How does an antibody grip a surface where negative charges sit beside greasy side chains? That is the problem posed by this site on a DUF2171 domain-containing protein from Moraxellaceae. Carboxylates are costly to pull out of water without a polar partner, while methionine and aromatic rings generally favor being covered.

Target sequence: MDLAEQLAVFAEKGNQQRIHLTDGRTLQGWIMEIREDDLLMSTGFSEKQGKDDWIPFTSIHLDQLQYWDTQQSLWAPFTIDPQ

Starting antibody Fv: VH: EVQLVESGGGLVQPGGSLRLSCAASGFLLKVSPNNWVRQAPGKGLEWVGEINRRLNGGTTHYAESVKGRFTISRDDSKNSLYLQMNSLKTEDTAVYYCARIGPRNRNPNHYTPMLDPWGQGTTVTVSS VL: DIVMTQTPLSLSVTPGQPASISCKSSQSLLDDDGYSGFNWVLQKPGQSPQRLIYEDSNRPSGVPDRFSGSGSGTDFTLKISRVEAEDVGVYYCMQLLELLTFGQGTKLEIK

The predicted pose of the binder on its target:
């Protein structure tokens, strides 16, 4: 079970995903595509104002992945199996 | 630049076999469900079968019309999808598409755009 | 298998006039979470199919707002408020609740 596969599972969690980047940014929105070493993150996604960025996996704090749990109304952690 | 490209179509006699290939670029086949869909001349779209993503065991399902004769497989190292067609019948004559079709984002939030890449199709003719 | 039944199977429309296509499913397309597996797909001449409407009524980015979907459960309608020449093609309803199935298709032509 490789990293791209685990991030594809993460992309299916909750109604939004939140990721924290090594440069200090926090991105919140939806993961739209998964490639071998990066993912497409869509933020500001109202029909007229969405912004899409390709994010390298190496720029993501993989121990700080979060998704919005609608039933609990909170940001829940998602855990990557490091290897 | 998400793309699917089918190949391997051709003319084959009834009872024969043929293998179709579908090469994907811009996304990973192993992380999404993948489908074969066909369209007979002058007819509508008909689902042929699916293969699930690798994390879901890569399980396959088939339309009743092809079950037992067709086999879907995926080579994750080549990012390629295959359709092995055996015991072909004249009614299998169609353009065959590979496609990523499904609730890729079953998130209750409205993901947009919802992209379903399809290949251009490859033609299979089963005739004497 | 879920059977999808479209009406009409052919439609000829004067440019600028509205059009309406109906689809009925053999069972409800709502899942336990309240999400619908119902979709509309357009295949323009010489092209591969593309999704026009998802989850009953939602338009993907790039689909003109003259297209609208309505209905729920088992009865669904696609409306085009003003048909344009670029709208010609075959419209399919498609369900994703179970193993994928399509309606028979509705061919839209300009008169």

All structures here are models, and every effect on binding is a computed estimate that no experiment has tested. Numbering is sequential along each chain, and each mutant is compared with its parent, the best design so far.

At the start, heavy-chain Lys30, Arg53, Arg54 and Arg100 form salt bridges with target acids. Heavy-chain Val31 and Leu55 rest against the target's N-terminal region and helix, while heavy-chain Leu28 meets target Arg35 and heavy-chain Asn107 meets target Trp30.

What happens with heavy-chain Leu28→Tyr in CDR-H1 and Asn109→Pro in CDR-H3?

Prediction: The mutant is predicted to bind far worse, and the parent stays. Leu28 had rested against target Arg35, and Asn109 had grazed target Trp30. The mutant cannot be placed reliably on the target, so there are no new contacts to interpret. A bulkier ring or a stiffer loop could be responsible.

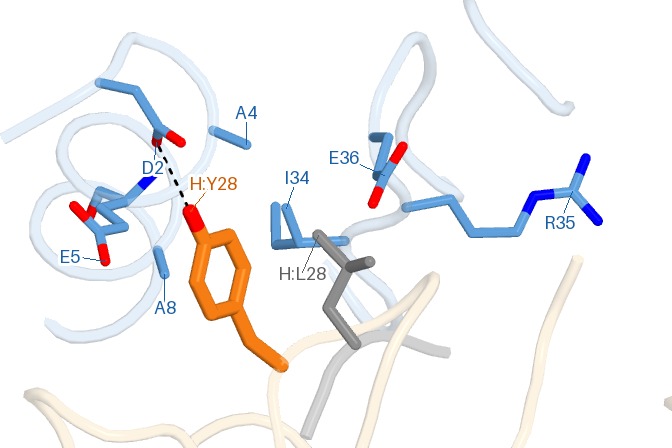
Heavy-chain Leu28→Tyr near target Arg35 and Glu36, with the old side chain gray, the new one orange and target residues blue. The close-ups each come from a single predicted structure, whose polar contacts are dashed; only those that persist from model to model count as bonds in the text.

How about heavy-chain Pro103→Leu in CDR-H3, with light-chain Asp32→Ser in CDR-L1?

Prediction: Predicted binding is improved, and both edits enter the parent. Pro103 had no lasting contact, whereas Leu103 lies against target Glu33. The pose shifts: heavy-chain Arg104 now leans on target Glu12 and makes a backbone hydrogen bond with it, and heavy-chain Asn105 reaches target Met32. Leucine may free the backbone while adding nonpolar surface. Light-chain position 32 stays out of steady contact, but removing its negative charge could also help against an acidic target.

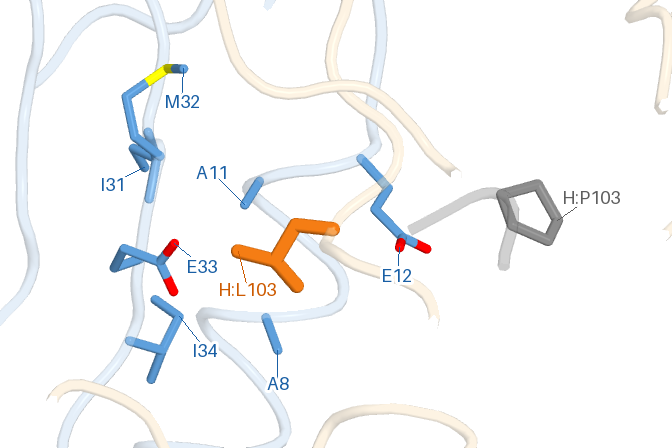
Heavy-chain Pro103→Leu near target Glu12 and Glu33, with the old binder overlaid on the new pose.

What follows from heavy-chain Asn34→Ile in CDR-H1 and Leu115→Val in CDR-H3?

Prediction: The modelled interface deteriorates, so neither edit is kept. Position 34 has no stable target contact either way, and Val115 only brushes target Glu33. Elsewhere, heavy-chain Thr112 gains a hydrogen bond to target Ser42, while heavy-chain Arg106 leaves target Asn15. These mixed changes do not explain the decline.

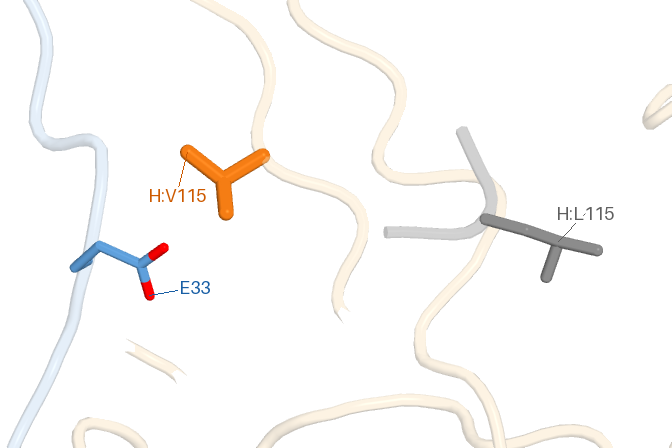
Heavy-chain Leu115→Val near target Glu33, with the old binder overlaid on the new pose.

What do heavy-chain Arg54→Gln in CDR-H2 and Arg100→Pro in CDR-H3 do?

Prediction: Predicted binding is reduced, and the arginines stay. Arg54 had formed salt bridges with target Asp2 and Glu5, and Arg100 with target Glu33. Gln54 scarcely reaches Glu5, and Pro100 holds nothing steadily. New packing appears elsewhere, but apparently cannot replace the lost charge pairing.

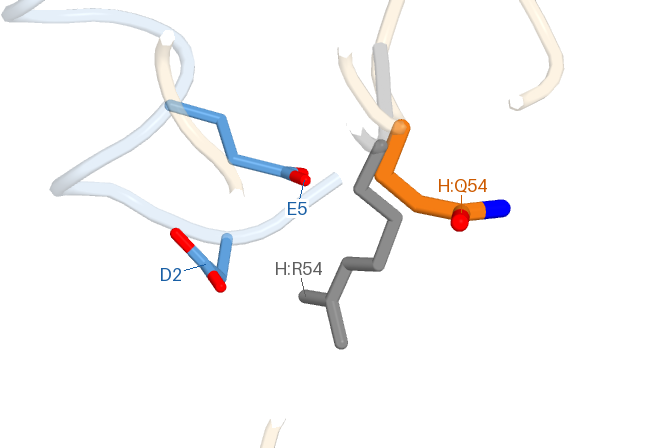
Heavy-chain Arg54→Gln beside target Asp2 and Glu5.

How does CDR-H3 respond to heavy-chain Arg104→Ala and Asn105→Lys?

Prediction: Predicted binding is greatly reduced, and the parent stands. Ala104 gives up arginine's hold on target Glu12 and only skims target Met32. Lys105 keeps the Met32 contact, adding target Trp30 and a hydrogen bond to target Ser42. Yet the pose shifts and heavy-chain Leu103 leaves target Glu33, suggesting that local gains come at the expense of the whole loop's fit.

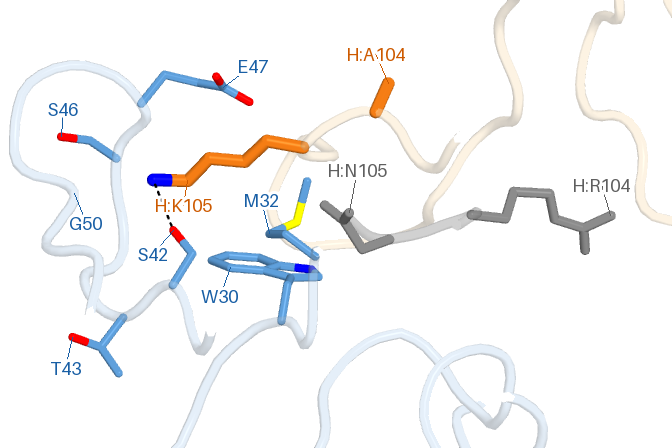
Heavy-chain Arg104→Ala and Asn105→Lys near target Trp30, Met32 and Ser42, with the old binder overlaid on the new pose.

What would you expect from heavy-chain Lys30→Tyr in CDR-H1 and Arg53→Lys in CDR-H2?

Prediction: This mutant is predicted to bind better and becomes the parent. Lys30's salt bridges with target Asp2 and Glu36 give way to a tyrosine that hydrogen-bonds to Asp2 and lies against target Glu5. Lys53 hardly reaches target Glu12, arginine's former salt-bridge partner. Meanwhile, heavy-chain Leu103 settles against Glu12, and heavy-chain Asn109 hydrogen-bonds to the backbone of target Ser46. Tyrosine plausibly suits this spot by offering a hydroxyl to one acid and a ring to another's carbon chain, though the two edits' effects cannot be separated.

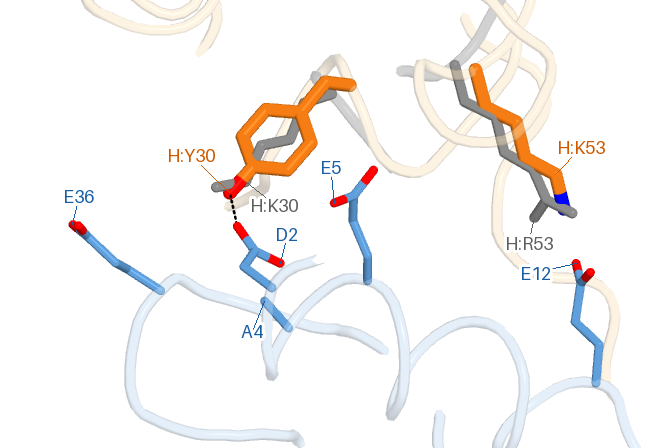
Heavy-chain Lys30→Tyr and Arg53→Lys near target Asp2, Glu5, Glu12 and Glu36.

What if heavy-chain Asn34→Ile and Asn105→Lys are combined?

Prediction: The combination is predicted to bind worse and is dropped. Position 34 again makes no lasting contact. Asn105 had covered target Trp30 and Met32; lysine keeps Met32 and hydrogen-bonds to the backbone of target Ile31. However, heavy-chain Arg106 loses target Asn15, and heavy-chain Asn107 loses target Met32 and Ser42. The longer side chain may unsettle its neighbors, although Ile34 also appears in an earlier decline.

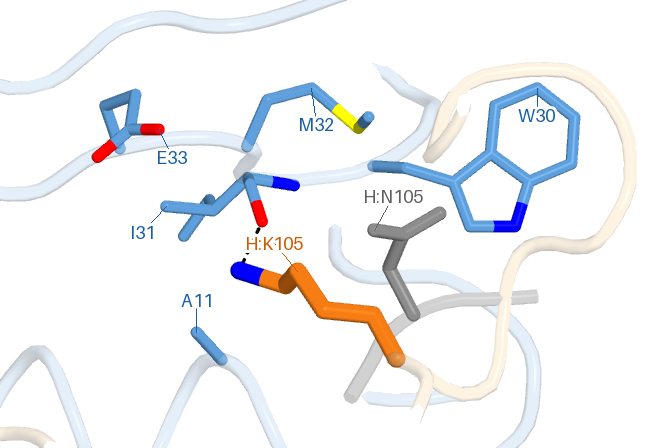
Heavy-chain Asn105→Lys beside target Trp30, Ile31 and Met32.

Where do heavy-chain Leu55→Ile in CDR-H2 and His110→Arg in CDR-H3 lead?

Prediction: Predicted binding is essentially unchanged, and the parent remains. Ile55 preserves the contact with target Met1 and adds a backbone hydrogen bond with target Glu5. Arg110 forms a salt bridge with target Asp52, where histidine had no regular partner. Heavy-chain Leu103 loses target Glu12, perhaps offsetting these gains.

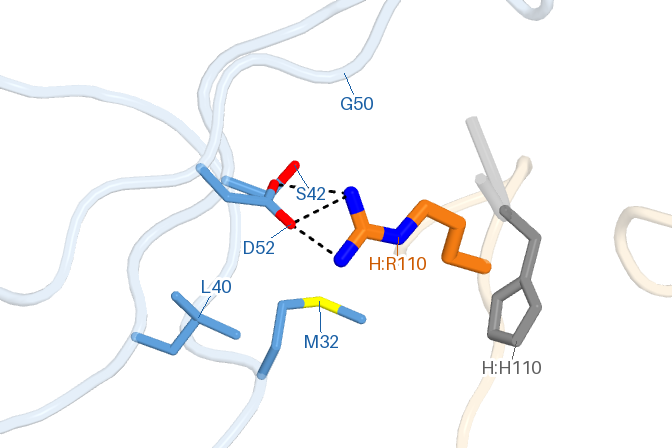
Heavy-chain His110→Arg near target Asp52.

What comes of heavy-chain Asn109→Gly and Tyr111→Gln, both in CDR-H3?

Prediction: The modelled interface fares about the same, and neither edit is adopted. Glycine abandons Asn109's hydrogen bonds to the target backbone from Gly44 to Glu47, while Gln111 gains a contact with target Gly50. Those bonds may bring little net benefit, since water can also satisfy an exposed loop.

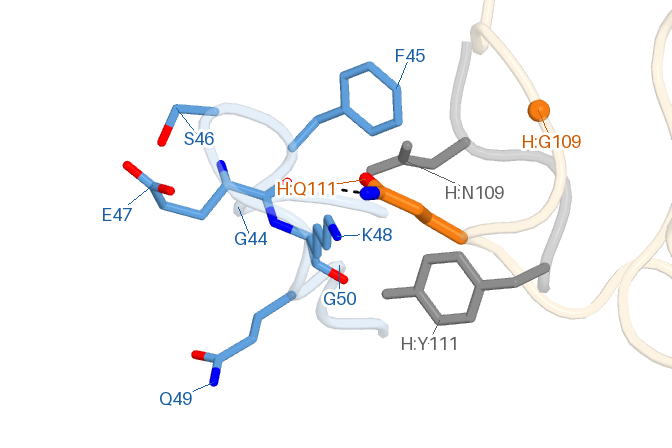
Heavy-chain Asn109→Gly and Tyr111→Gln along target Gly44 to Gly50.

How does the antibody fare with heavy-chain Leu28→Asn and Asn105→Trp?

Prediction: It is predicted to bind much worse, so the parent is retained. Leu28 had lain against target Arg35 and Glu36, and Asn105 against target Trp30 and Met32. No dependable pose emerges for the mutant. Lost nonpolar surface at 28 and crowding at 105 are both possible causes.

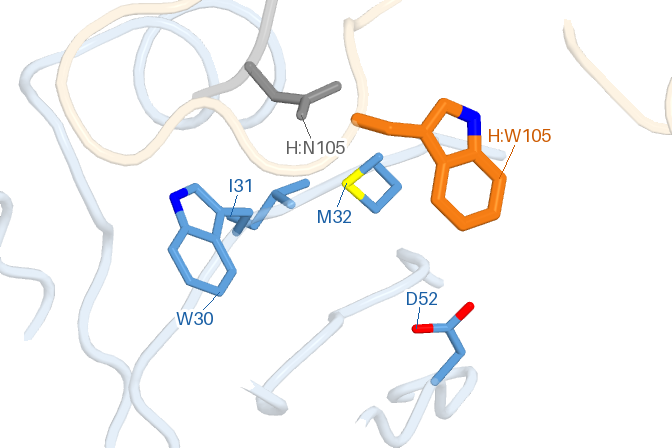
Heavy-chain Asn105→Trp near target Trp30 and Met32, with the mutant overlaid on the parent's pose.

What about heavy-chain Leu55→Ile with Asn107→Pro in CDR-H3?

Prediction: There is little change in predicted binding, and the parent stays. Ile55 keeps target Met1 and adds target Glu5. Pro107 still covers target Trp30 and Met32, but lacks asparagine's hydrogen bond to target Ser42. With nearby contacts both gained and lost, covering this nonpolar patch seems more important than that particular bond.

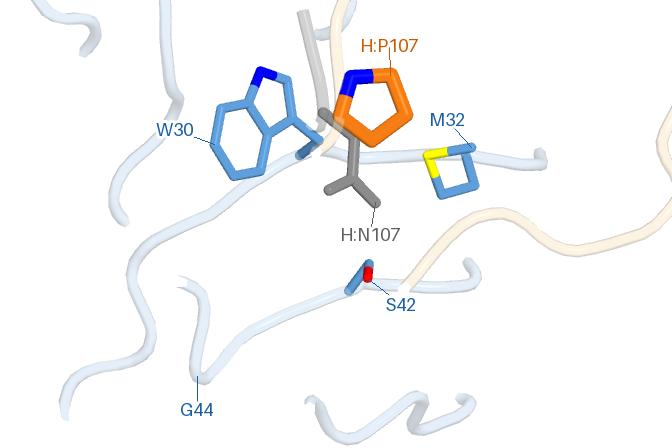
Heavy-chain Asn107→Pro beside target Trp30, Met32 and Ser42.

What is the effect of heavy-chain Asn109→Tyr with light-chain Tyr35→Ile in CDR-L1?

Prediction: The mutant is predicted to bind about as well as the parent, which it does not replace. Tyr109 trades hydrogen bonds to the target backbone for added contact with target Trp30, while still touching target Phe45 and Ser46. Aromatic packing may compensate for the polar loss. Light-chain position 35 has no persistent contact in either form.

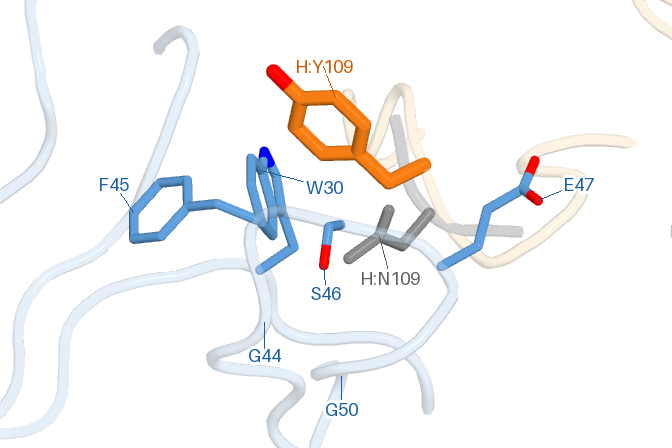
Heavy-chain Asn109→Tyr near target Trp30, Phe45 and Ser46.

And heavy-chain Tyr111→Gln with Thr112→Gly in CDR-H3?

Prediction: Predicted binding is roughly unchanged, and neither edit is carried forward. The original residues have no firm contact. Gln111 merely grazes target Met32, Glu47 and Asp52, and Gly112 skims Met32, consistent with both lying at the interface's edge.

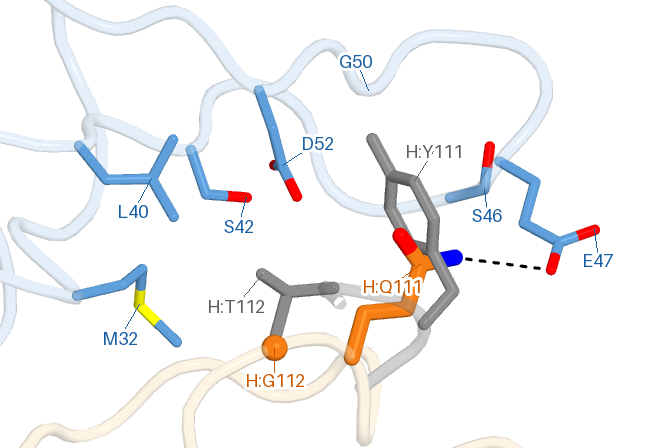
Heavy-chain Tyr111→Gln and Thr112→Gly near target Met32, Glu47 and Asp52.

What results from heavy-chain Gly26→Val in CDR-H1 and Asn109→Gln?

Prediction: The modelled interface deteriorates, leaving the parent in place. Val26 rests on target Trp54, which glycine only brushed. Gln109 keeps target Phe45 but loses the hydrogen bonds to that loop's backbone. Because the Gly109 and Tyr109 mutants tolerate that loss, valine may be straining a backbone suited to glycine, but this remains an inference.

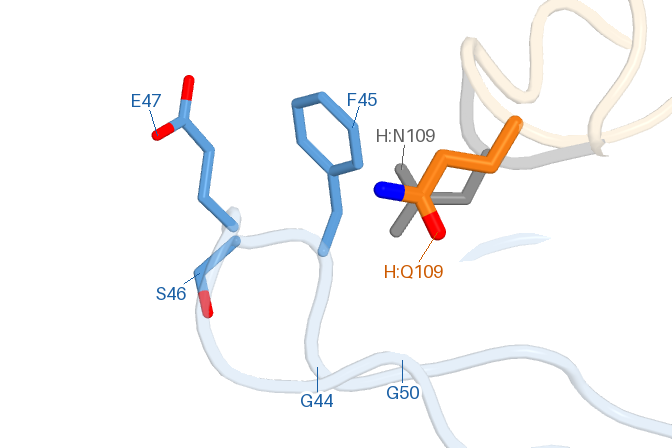
Heavy-chain Asn109→Gln beside target Gly44 to Glu47.

Suppose the edits are heavy-chain Leu103→Asp and Asn105→Asp: what then?

Prediction: Predicted binding is sharply reduced, and both are discarded. Leu103 had touched target Ala8, Glu12 and Glu33; aspartate hardly reaches Glu12. Asp105 lets go of target Trp30 and Met32, the pose shifts, and heavy-chain Arg104 loses Glu12. The new carboxylates are probably repelled by the target's acids and poorly suited to its nonpolar patch.

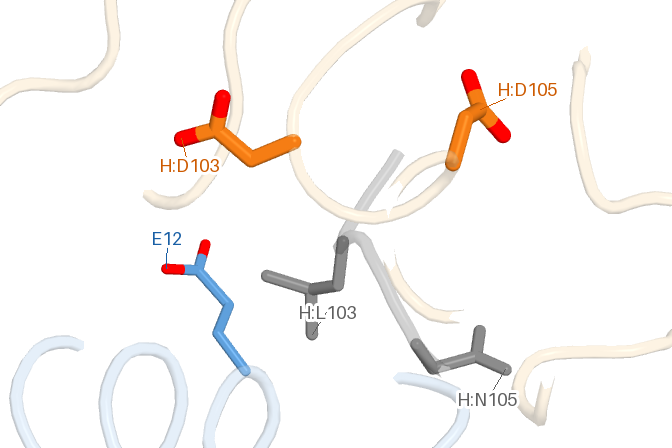
Heavy-chain Leu103→Asp and Asn105→Asp near target Glu12, with the old binder overlaid on the new pose.

How do heavy-chain Arg54→Glu and Leu55→His play out in CDR-H2?

Prediction: The modelled interface deteriorates severely, and the parent stands. Glu54 touches target Glu5 but cannot reproduce arginine's salt bridges with it and target Asp2. His55 keeps target Met1, adding target Val9 and a hydrogen bond to target Glu12, while some CDR-H3 contacts disappear. Reversing the charge beside those acids likely outweighs histidine's gains.

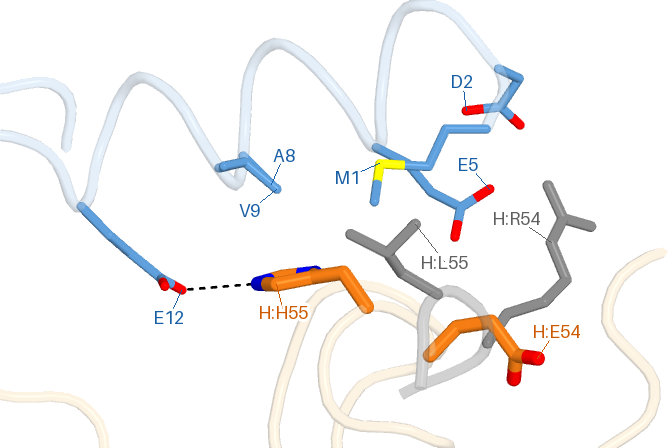
Heavy-chain Arg54→Glu and Leu55→His near target Met1, Asp2, Glu5 and Glu12.

What happens when heavy-chain Arg54→Ile accompanies light-chain Tyr35→Phe?

Prediction: This mutant is predicted to bind far worse and is set aside. Ile54 loses the salt bridges and just brushes target Glu5, and heavy-chain Leu103 slips off target Glu12. Light-chain position 35 remains without steady contact. This suggests that losing the positive charge is costly even without introducing a negative one.

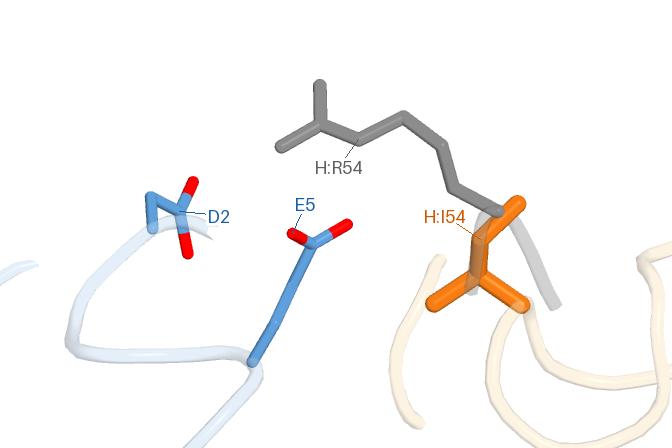
Heavy-chain Arg54→Ile beside target Asp2 and Glu5.

The best design overall carries heavy-chain Lys30→Tyr, Arg53→Lys and Pro103→Leu, with light-chain Asp32→Ser. It is predicted to bind far better than the start, with moderate confidence in its modelled interface.

Final sequence: VH: EVQLVESGGGLVQPGGSLRLSCAASGFLLYVSPNNWVRQAPGKGLEWVGEINKRLNGGTTHYAESVKGRFTISRDDSKNSLYLQMNSLKTEDTAVYYCARIGLRNRNPNHYTPMLDPWGQGTTVTVSS VL: DIVMTQTPLSLSVTPGQPASISCKSSQSLLDSDGYSGFNWVLQKPGQSPQRLIYEDSNRPSGVPDRFSGSGSGTDFTLKISRVEAEDVGVYYCMQLLELLTFGQGTKLEIK

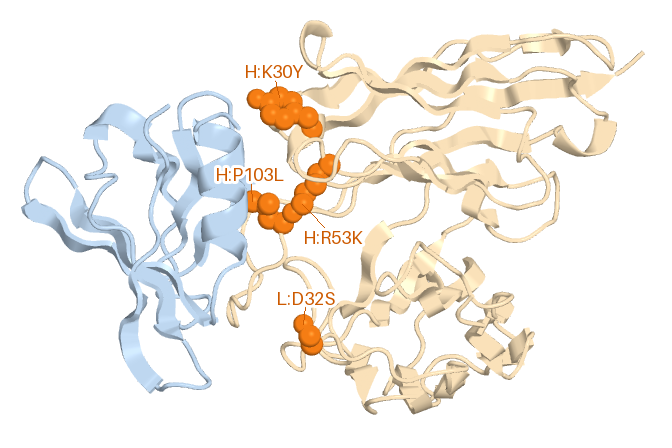
The final complex, with the target pale blue, the binder pale orange and side chains that differ from the start as orange spheres.

So what does this target want? The predictions favor a heavy-chain interface with arginine at 54 facing target Asp2 and Glu5, since every mutant replacing it declines, and probably arginine at 100 facing target Glu33. They favor nonpolar side chains at heavy-chain 28, 31, 55 and 103, and a hydrogen-bonding aromatic at 30. In CDR-H3, they favor Arg104 against target Glu12 and compact, neutral residues at 105 and 107 over target Trp30 and Met32. Heavy-chain 109 to 112 accept several substitutions without predicted gain.

Because the edits come in pairs, these preferences are inferences. The predictions argue against acids at heavy-chain 54, 103 and 105, long or bulky residues at 105, replacing heavy-chain Leu28, and any new contact that costs the neighboring loop its fit.